# Mutating a minibinder against a HicB family antitoxin

The target is a type II toxin-antitoxin system HicB family antitoxin from an unclassified Boseongicola, possibly a single domain of it.

Target sequence: MPDSFGYPAEITLDEDGRHVVTIPDFGWGATDGATLAEALAEARDLLRELIAGAMREARSLPDPSAPSGQQVLVVPPVQIALKAAFYEAFAGQACRGAASLASSASLRAKCGPC

Starting binder sequence: EEDFEGLSAAEALIKIFRILYGGKDAAPAAASPASFTEEDVRRVFEEHDEDGGGRFSSDDAREIADLARRHPAALLSALEKLRRRAELLRRLRR

Structure prediction before any mutation:
């Protein structure tokens, strides 16, 4: 497991001057900001939504890639990080009950009867 | 039944830790003590980690407490990962 919840984000300037953000390890999702600082804040929120979505669908969180080129590491807000940490711990153990903590994530499919 | 309403994530975790392992009323589940102290729990949060007032609902906090009580290894694993998150945040701010 990598050090933490740090995922590389790709931030590119489009023709309209917007800073478009994606997080390639998740394979979907995008956001943007009018400035780089705003885009970095939006990247953190995007990561929160991607993690919540993965948990909601009972999917494993992707392994973070090492950042390459101009990619910037983004770390999720502490509240979703806590829920995700329990989610991963239960995926590695057996029993779980963190579905409500993941805001409707369907964690039941990962935990057999306890 | 403990009330977790309005607590930050850090406050909720500290309260849960005290219920499980702390104080004069240490719960029986403390028979398998974690390698974490209350101070270690506080250290997993940076002052800059207050992201939009991330609050647990009372239901969320109760579920976390129930999970931690039944699965102490999961609590320890989660705390260790949060500690590494805090370390990464500090490196990124430099």
């Amino acid at each position: 497991m990598p050090d933490s919840f740090g995922y590389p984000a790709e931030i590119t300037l489009d023709e309209d001057g917007r800073h478009v953000v994606t997080i390639p390890d998740f394979g979907w999702g995008a956001t943007d900001g009018a400035t780089l600082a705003e885009a970095l804040a939006e990247a953190r929120d995007l990561l929160r939504e991607l993690i919540a979505g993965a948990m909601r669908e009972a999917r494993s969180l992707p392994d973070p890639s090492a950042p390459s080129g101009q990619q910037v590491l983004v770390v999720p807000p502490v509240q979703i990080a806590l829920k995700a940490a329990f989610y991963e711990a239960f995926a590695g153990q057996a029993c779980r009950g963190a579905a409500s903590l993941a805001s409707s994530a369907s964690l039941r499919a990962k935990c057999g009867p306890c | 039944e403990e009330d977790f309403e309005g607590l930050s994530a850090a406050e909720a975790l500290i309260k849960i830790f005290r219920i499980l392992y702390g104080g004069k009323d240490a719960a029986p589940a403390a028979a398998s003590p974690a390698s974490f102290t209350e101070e270690d729990v506080r250290r997993v949060f940076e002052e800059h980690d207050e992201d939009g007032g991330g609050r647990f609902s009372s239901d969320d906090a109760r579920e976390i407490a129930d999970l931690a009580r039944r699965h102490p290894a999961a609590l320890l694993s989660a705390l260790e990962k949060l500690r590494r998150r805090a370390e990464l945040l500090r490196r990124l701010r430099r």

All structures and binding outcomes here are computed, and none has been checked by experiment.

## Round 1

Q: With binder Gly54 to Thr and Leu82 to Tyr, where is the variant predicted to land relative to the starting design?

A: Far below it. Loop residue Gly54 originally grazes target Gln79, while binder Leu82, in helix 5, nestles against target Ala81 and Leu82. The variant has no reliable pose. Tyrosine may be too bulky for that hydrophobic spot, though either mutation could be responsible.

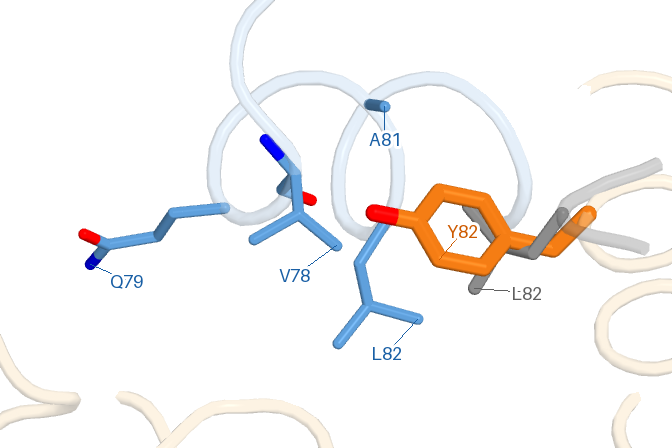
Binder Leu82 to Tyr, overlaid on the earlier pose near target Val78, Gln79, Ala81 and Leu82, with the old side chain gray, the new orange and the target blue. Each close-up shows one of several predicted models, with close polar atoms joined by dashes; the text follows the consensus of the predictions, so the two can differ.

## Round 2

Q: Up, down or flat: predicted binding after binder Lys81 to Arg and Arg91 to Glu, both in helix 5?

A: Up. Arg81 keeps the lysine's salt bridge to target Glu88 and its contacts with target Phe5 and Ala85. It adds a hydrogen bond to the backbone of target Asp3, plausibly because its guanidinium group offers more donors. Position 91, previously without a steady partner, now brushes target Met1. The pair becomes the working design.

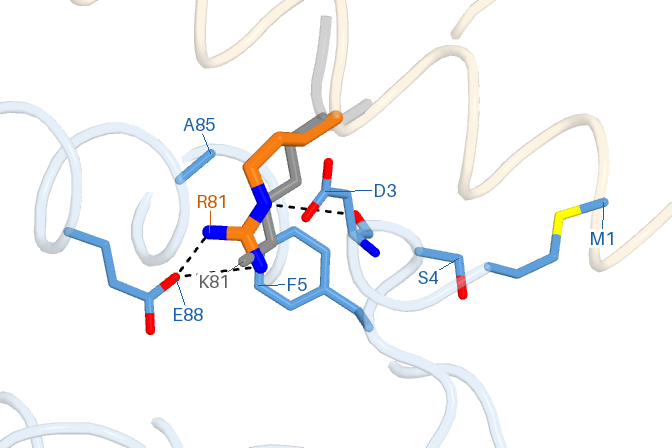
Binder Lys81 to Arg, with target Asp3, Phe5, Ala85 and Glu88.

## Round 3

Q: Weaker or stronger in the prediction: the binder with Leu82 to Tyr and Leu92 to Ile?

A: Much weaker. Binder Leu82 normally meets target Ala81 and Leu82, and Leu92, further along helix 5, meets the target's strand residue Leu73. No dependable pose emerges. Tyr82 has now accompanied this result twice, making it the likelier cause.

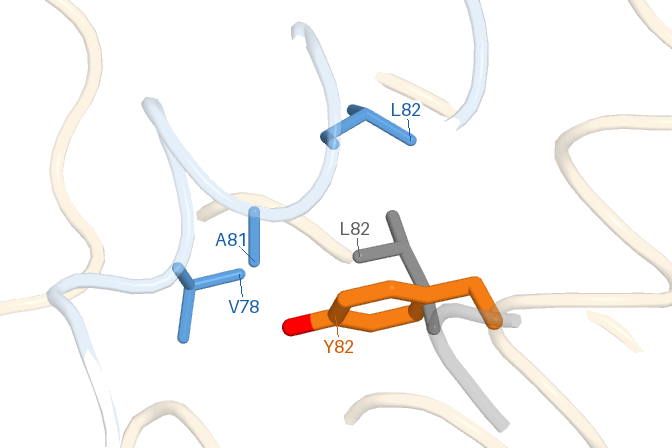
Binder Leu82 to Tyr, with target Val78, Ala81 and Leu82.

## Round 4

Q: Could binder Phe45 to Leu and Ile64 to Ala cost some predicted grip on the target?

A: Yes, the modelled grip loosens. Loop residue Phe45 covers target Val78 and Leu82, whereas leucine only skims Val78. In helix 4, Ile64 lies against target Leu82 and Phe86, and alanine holds neither. Both smaller side chains probably leave hydrophobic surface uncovered.

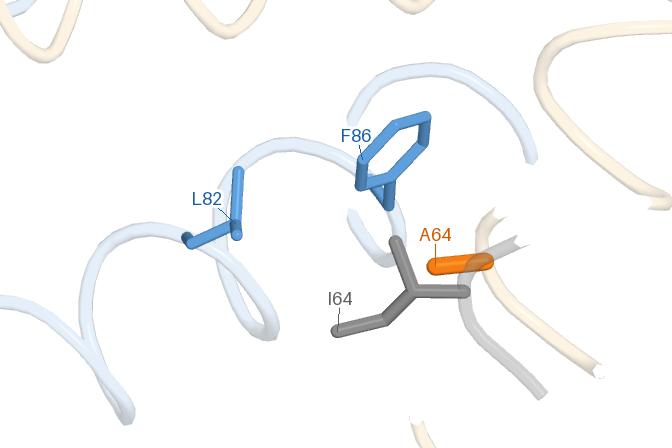
Binder Ile64 to Ala, with target Leu82 and Phe86.

## Round 5

Q: In your opinion, do binder Arg55 to His and Arg85 to Leu push predicted affinity up or down?

A: Down, sharply, with no trustworthy pose. Loop residue Arg55 has only a glancing contact with target Gln79. Arg85, in helix 5, rests on target Val75 and Val78 and hydrogen-bonds to the backbone of target Pro76. Leucine's side chain cannot make that bond, which may be the greater loss.

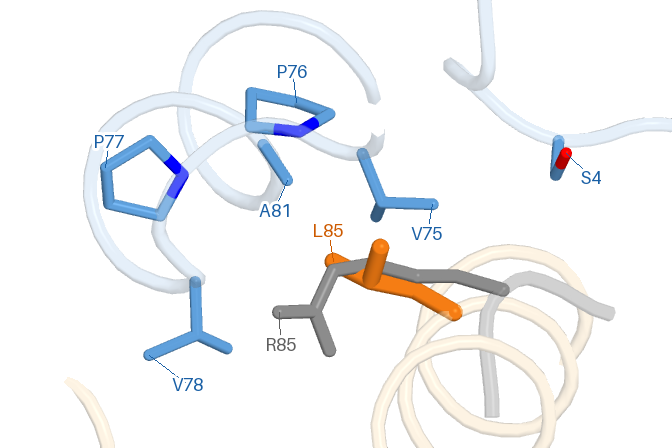
Binder Arg85 to Leu, with target Val75, Pro76, Pro77 and Val78.

## Round 6

Q: Do binder His71 to Arg and Arg84 to Phe favour or disfavour predicted binding?

A: They strongly disfavour it, and the model finds no convincing pose. Loop residue His71 normally leans on target Phe90, and Arg84, in helix 5, on target Asp3 and Ser4. Phenylalanine seems a poor partner for that polar, acidic patch, but the two effects cannot be separated.

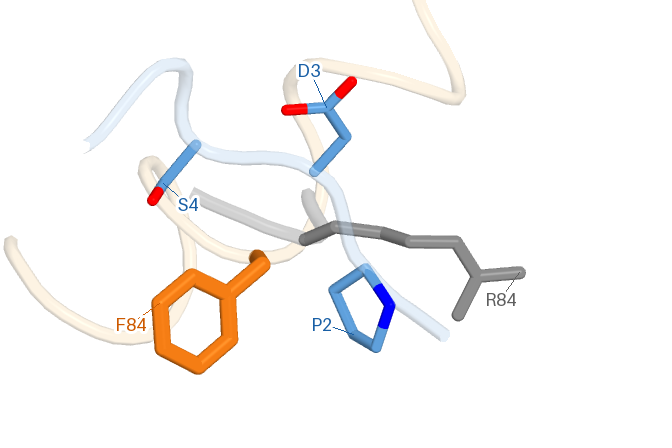
Binder Arg84 to Phe, with target Pro2, Asp3 and Ser4.

## Round 7

Q: With binder Ala74 to Tyr and Arg84 to Tyr, where is the variant predicted to land relative to the working design?

A: Below it. In helix 5, Tyr74 extends the alanine's contact with target Phe86 to Ala89, Phe90 and Gln93, hydrogen-bonding to the last. Tyr84 keeps target Ser4 but loses Asp3. Removing a positive charge beside that aspartate may outweigh the added contacts.

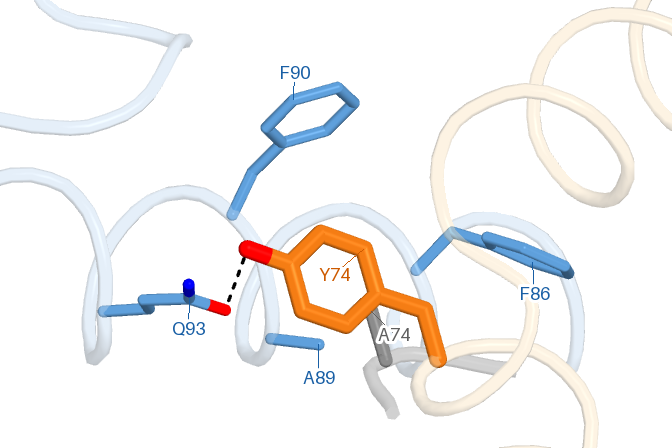
Binder Ala74 to Tyr, with target Phe86, Ala89, Phe90 and Gln93.

## Round 8

Q: Up, down or flat: predicted binding after binder Ala73 to His and Arg85 to Asn?

A: Down. Position 73, in helix 5, gains only a faint touch on target Gln93. Asn85 contacts target Phe5 and bonds to its backbone, giving up the arginine's hold on target Val75, Pro76 and Val78. Binder Arg84 and Leu88 also lose target Ser4. Asparagine is probably too short to replace arginine here.

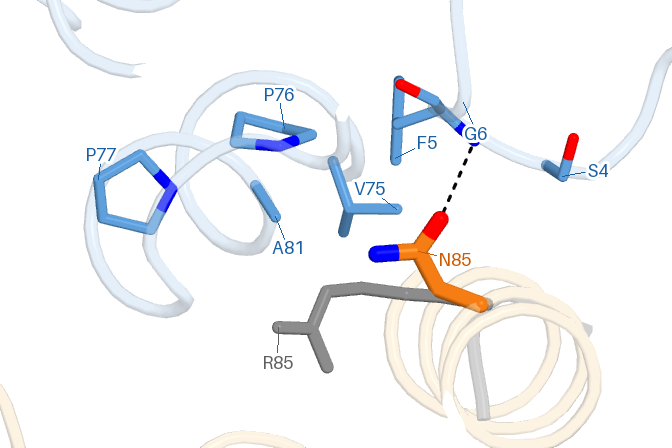
Binder Arg85 to Asn, with target Ser4, Phe5, Val75 and Pro76.

## Round 9

Q: Weaker or stronger in the prediction: the binder with Phe56 to Arg and Arg85 to Leu?

A: Far weaker, with no credible pose. Loop residue Phe56 ordinarily sits against target Gln79 and Leu82, so arginine brings charge to a partly greasy site. Leu85 again removes the group that bonds to target Pro76, and its recurrence makes it a suspect.

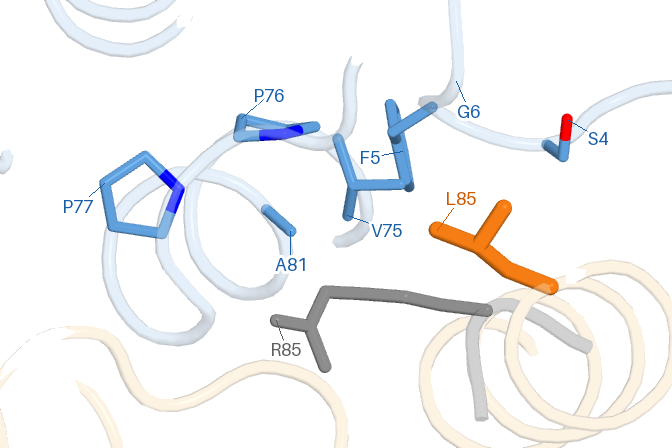
Binder Arg85 to Leu, with target Phe5, Val75, Pro76 and Ala81.

## Round 10

Q: Could binder His71 to Tyr and Leu82 to Asp cost some predicted grip?

A: Yes, a great deal, and the modelled complex is unreliable. His71 normally touches target Phe90, and binder Leu82 touches target Ala81 and Leu82. Burying aspartate against those nonpolar residues should be costly, although Tyr71 may contribute.

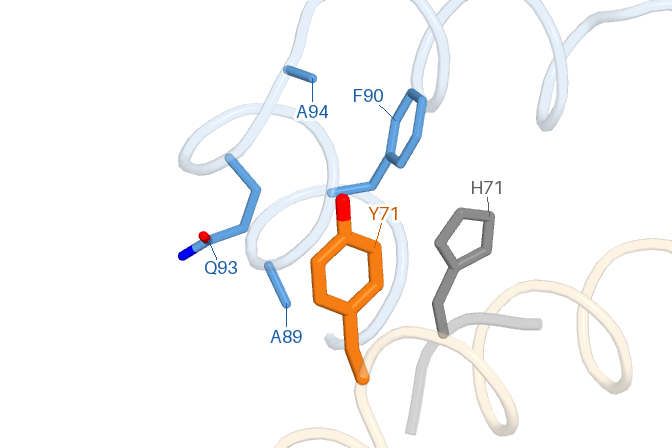
Binder His71 to Tyr, with target Ala89, Phe90 and Gln93.

## Round 11

Q: Would you say binder Phe56 to Leu and Ala68 to Ser push predicted affinity up or down?

A: Up. Position 56 trades target Gln79 and Leu82 for Lys83. In helix 4, Ser68 only grazes target Phe86, which the alanine contacted more fully, while binder Glu63 and Ile64 pick up target Leu101. A small resettling of the interface may explain the gain. Both mutations join the working design.

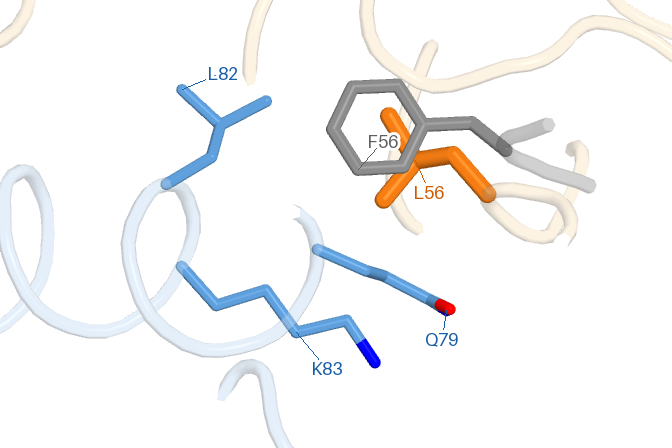
Binder Phe56 to Leu, with target Gln79, Leu82 and Lys83.

## Round 12

Q: Do binder Glu63 to Trp and Leu67 to Glu, both in helix 4, favour or disfavour predicted binding?

A: They disfavour it. Position 63 swaps target Leu101 for Phe90. Position 67 keeps target Phe90 but loses Phe86, and binder Ile64 loses target Leu82 and Leu101. Despite new contacts elsewhere, a carboxylate probably suits this aromatic patch less well than leucine.

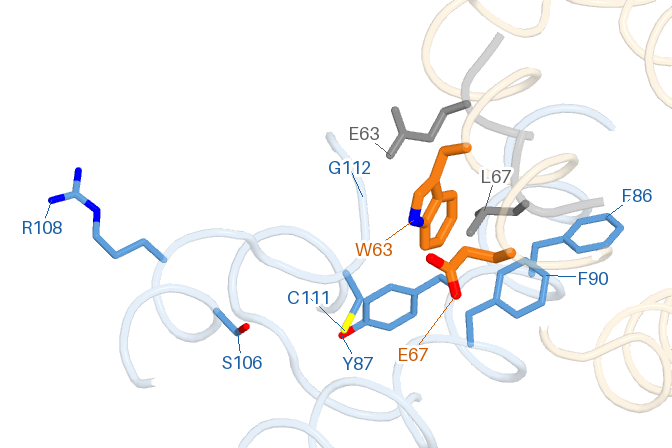
Binder Glu63 to Trp and Leu67 to Glu, with target Phe86, Tyr87 and Phe90.

## Round 13

Q: With binder Arg84 to His and Arg85 to Tyr, where is the variant predicted to land relative to the working design?

A: Far below it. His84 only skims target Asp3 and Ser4, where arginine rested on Ser4. Tyr85 keeps the backbone bond to target Pro76 and adds one to Val78, exchanging target Ser4 and Val75 for Phe5 and Ala81. Other contacts shift: binder Leu13, Phe45 and Leu56 gain partners, but Asp60, Ile64 and Leu67 lose target Lys83, Leu82 and Phe86, respectively. The ring may unseat helix 4 by tilting the binder.

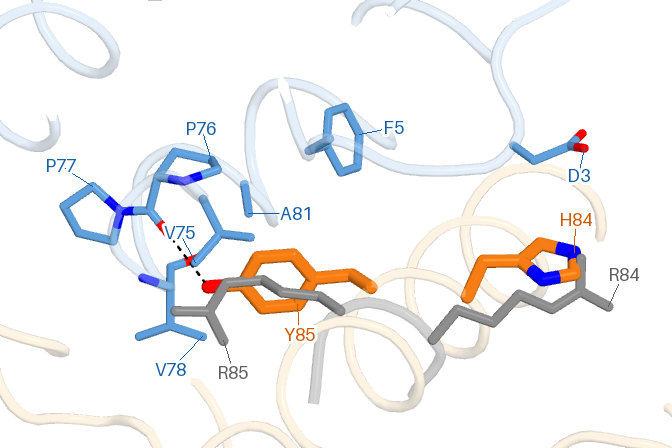
Binder Arg85 to Tyr and Arg84 to His, with target Asp3, Phe5, Pro76 and Val78.

## Round 14

Q: Up, down or flat: predicted binding after binder Ser57 to His and Asp59 to Ile?

A: Down. Neither position, in the loop and helix 4 respectively, holds the target before or after. Yet binder Leu56 loses target Lys83, and Glu63 and Ile64 lose target Leu101. Serine and aspartate often stabilize the start of a helix, so the effect may be indirect.

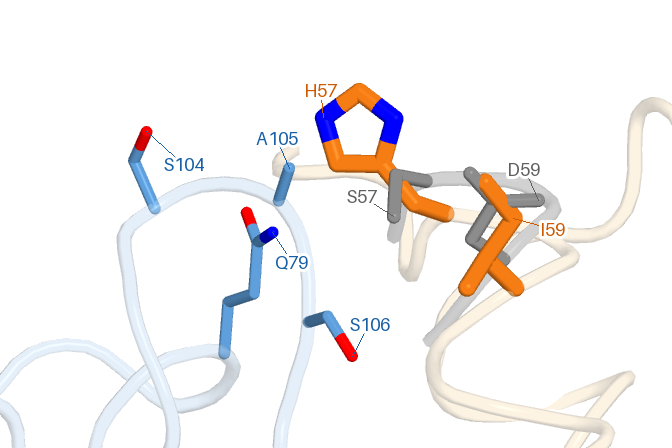
Binder Ser57 to His and Asp59 to Ile, with target Gln79, Ser104, Ala105 and Ser106.

## Round 15

Q: Weaker or stronger in the prediction: the binder with Ala73 to Glu and Ser77 to Arg?

A: Stronger. Neither helix 5 position has a steady target partner before or after, and binder Ile64 loses target Leu101, so contacts do not explain the gain. Glutamate and arginine one turn apart might stabilize the helix. Both are carried forward.

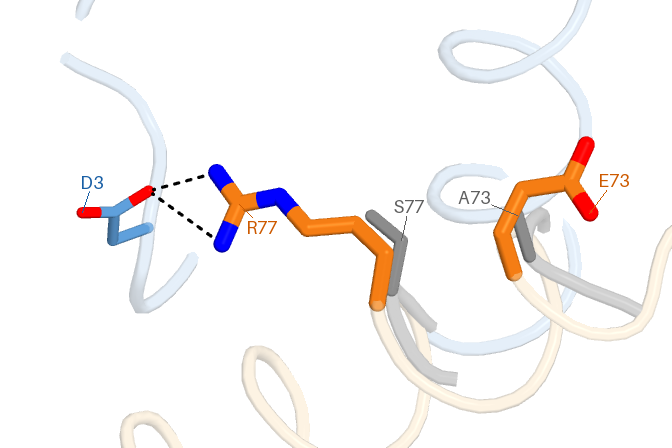
Binder Ser77 to Arg and Ala73 to Glu, with target Asp3.

## Round 16

Q: Could binder Leu75 to Asn and Arg77 to Gln cost some predicted grip?

A: Yes, the modelled grip loosens greatly. Leu75, in helix 5, lies against target Phe86, which asparagine hardly reaches. Gln77 gains just a brush with target Ala89. Some contacts appear elsewhere, but binder Leu56, Ala74 and Leu88 lose target Lys83, Phe90 and Ser4, respectively. Putting a polar amide beside Phe86 is a plausible cause.

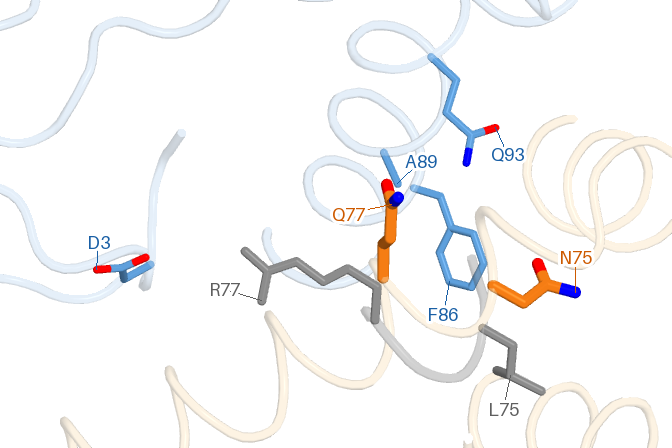
Binder Leu75 to Asn and Arg77 to Gln, with target Asp3, Phe86, Ala89 and Gln93.

## What the target wants

The best design is the one from round 15, carrying Phe56 to Leu, Ala68 to Ser, Ala73 to Glu, Ser77 to Arg, Lys81 to Arg and Arg91 to Glu. It has a confidently modelled interface and is predicted to bind far better than the starting design.

Final binder sequence: EEDFEGLSAAEALIKIFRILYGGKDAAPAAASPASFTEEDVRRVFEEHDEDGGGRLSSDDAREIADLSRRHPEALLRALERLRRRAELLRELRR

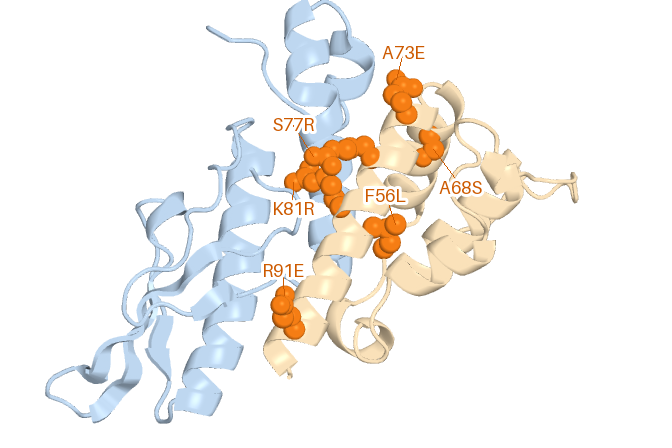
The final complex, with the target pale blue, the binder pale orange and the mutated side chains as orange spheres.

The predictions favour hydrophobic cover along the target's helical face: binder Phe45 on target Val78, binder Leu82 on target Ala81 and Leu82, and binder Ile64, Leu67 and Leu75 around target Phe86. Binder His71 and Ala74 meet target Phe90, while binder Leu88, Leu89 and Leu92 cover target Leu73 and Val75.

Around that core, they favour long, charged side chains. Binder Arg81 pairs with target Glu88, and binder Arg84 with target Asp3. Binder Arg85 spans target Val75 and Val78 while bonding to the Pro76 backbone. Binder Asp60 pairs with target Lys83, which binder Leu56 also touches.

On the binder, the predictions argue against tyrosine or aspartate at 82, replacing Arg84 or Arg85, shrinking Phe45 and Ile64, and polar residues at 67 or 75. Ser57 and Asp59 also seem worth keeping despite lacking steady target contacts. Because every mutation comes paired with another, these single-position preferences remain inferences.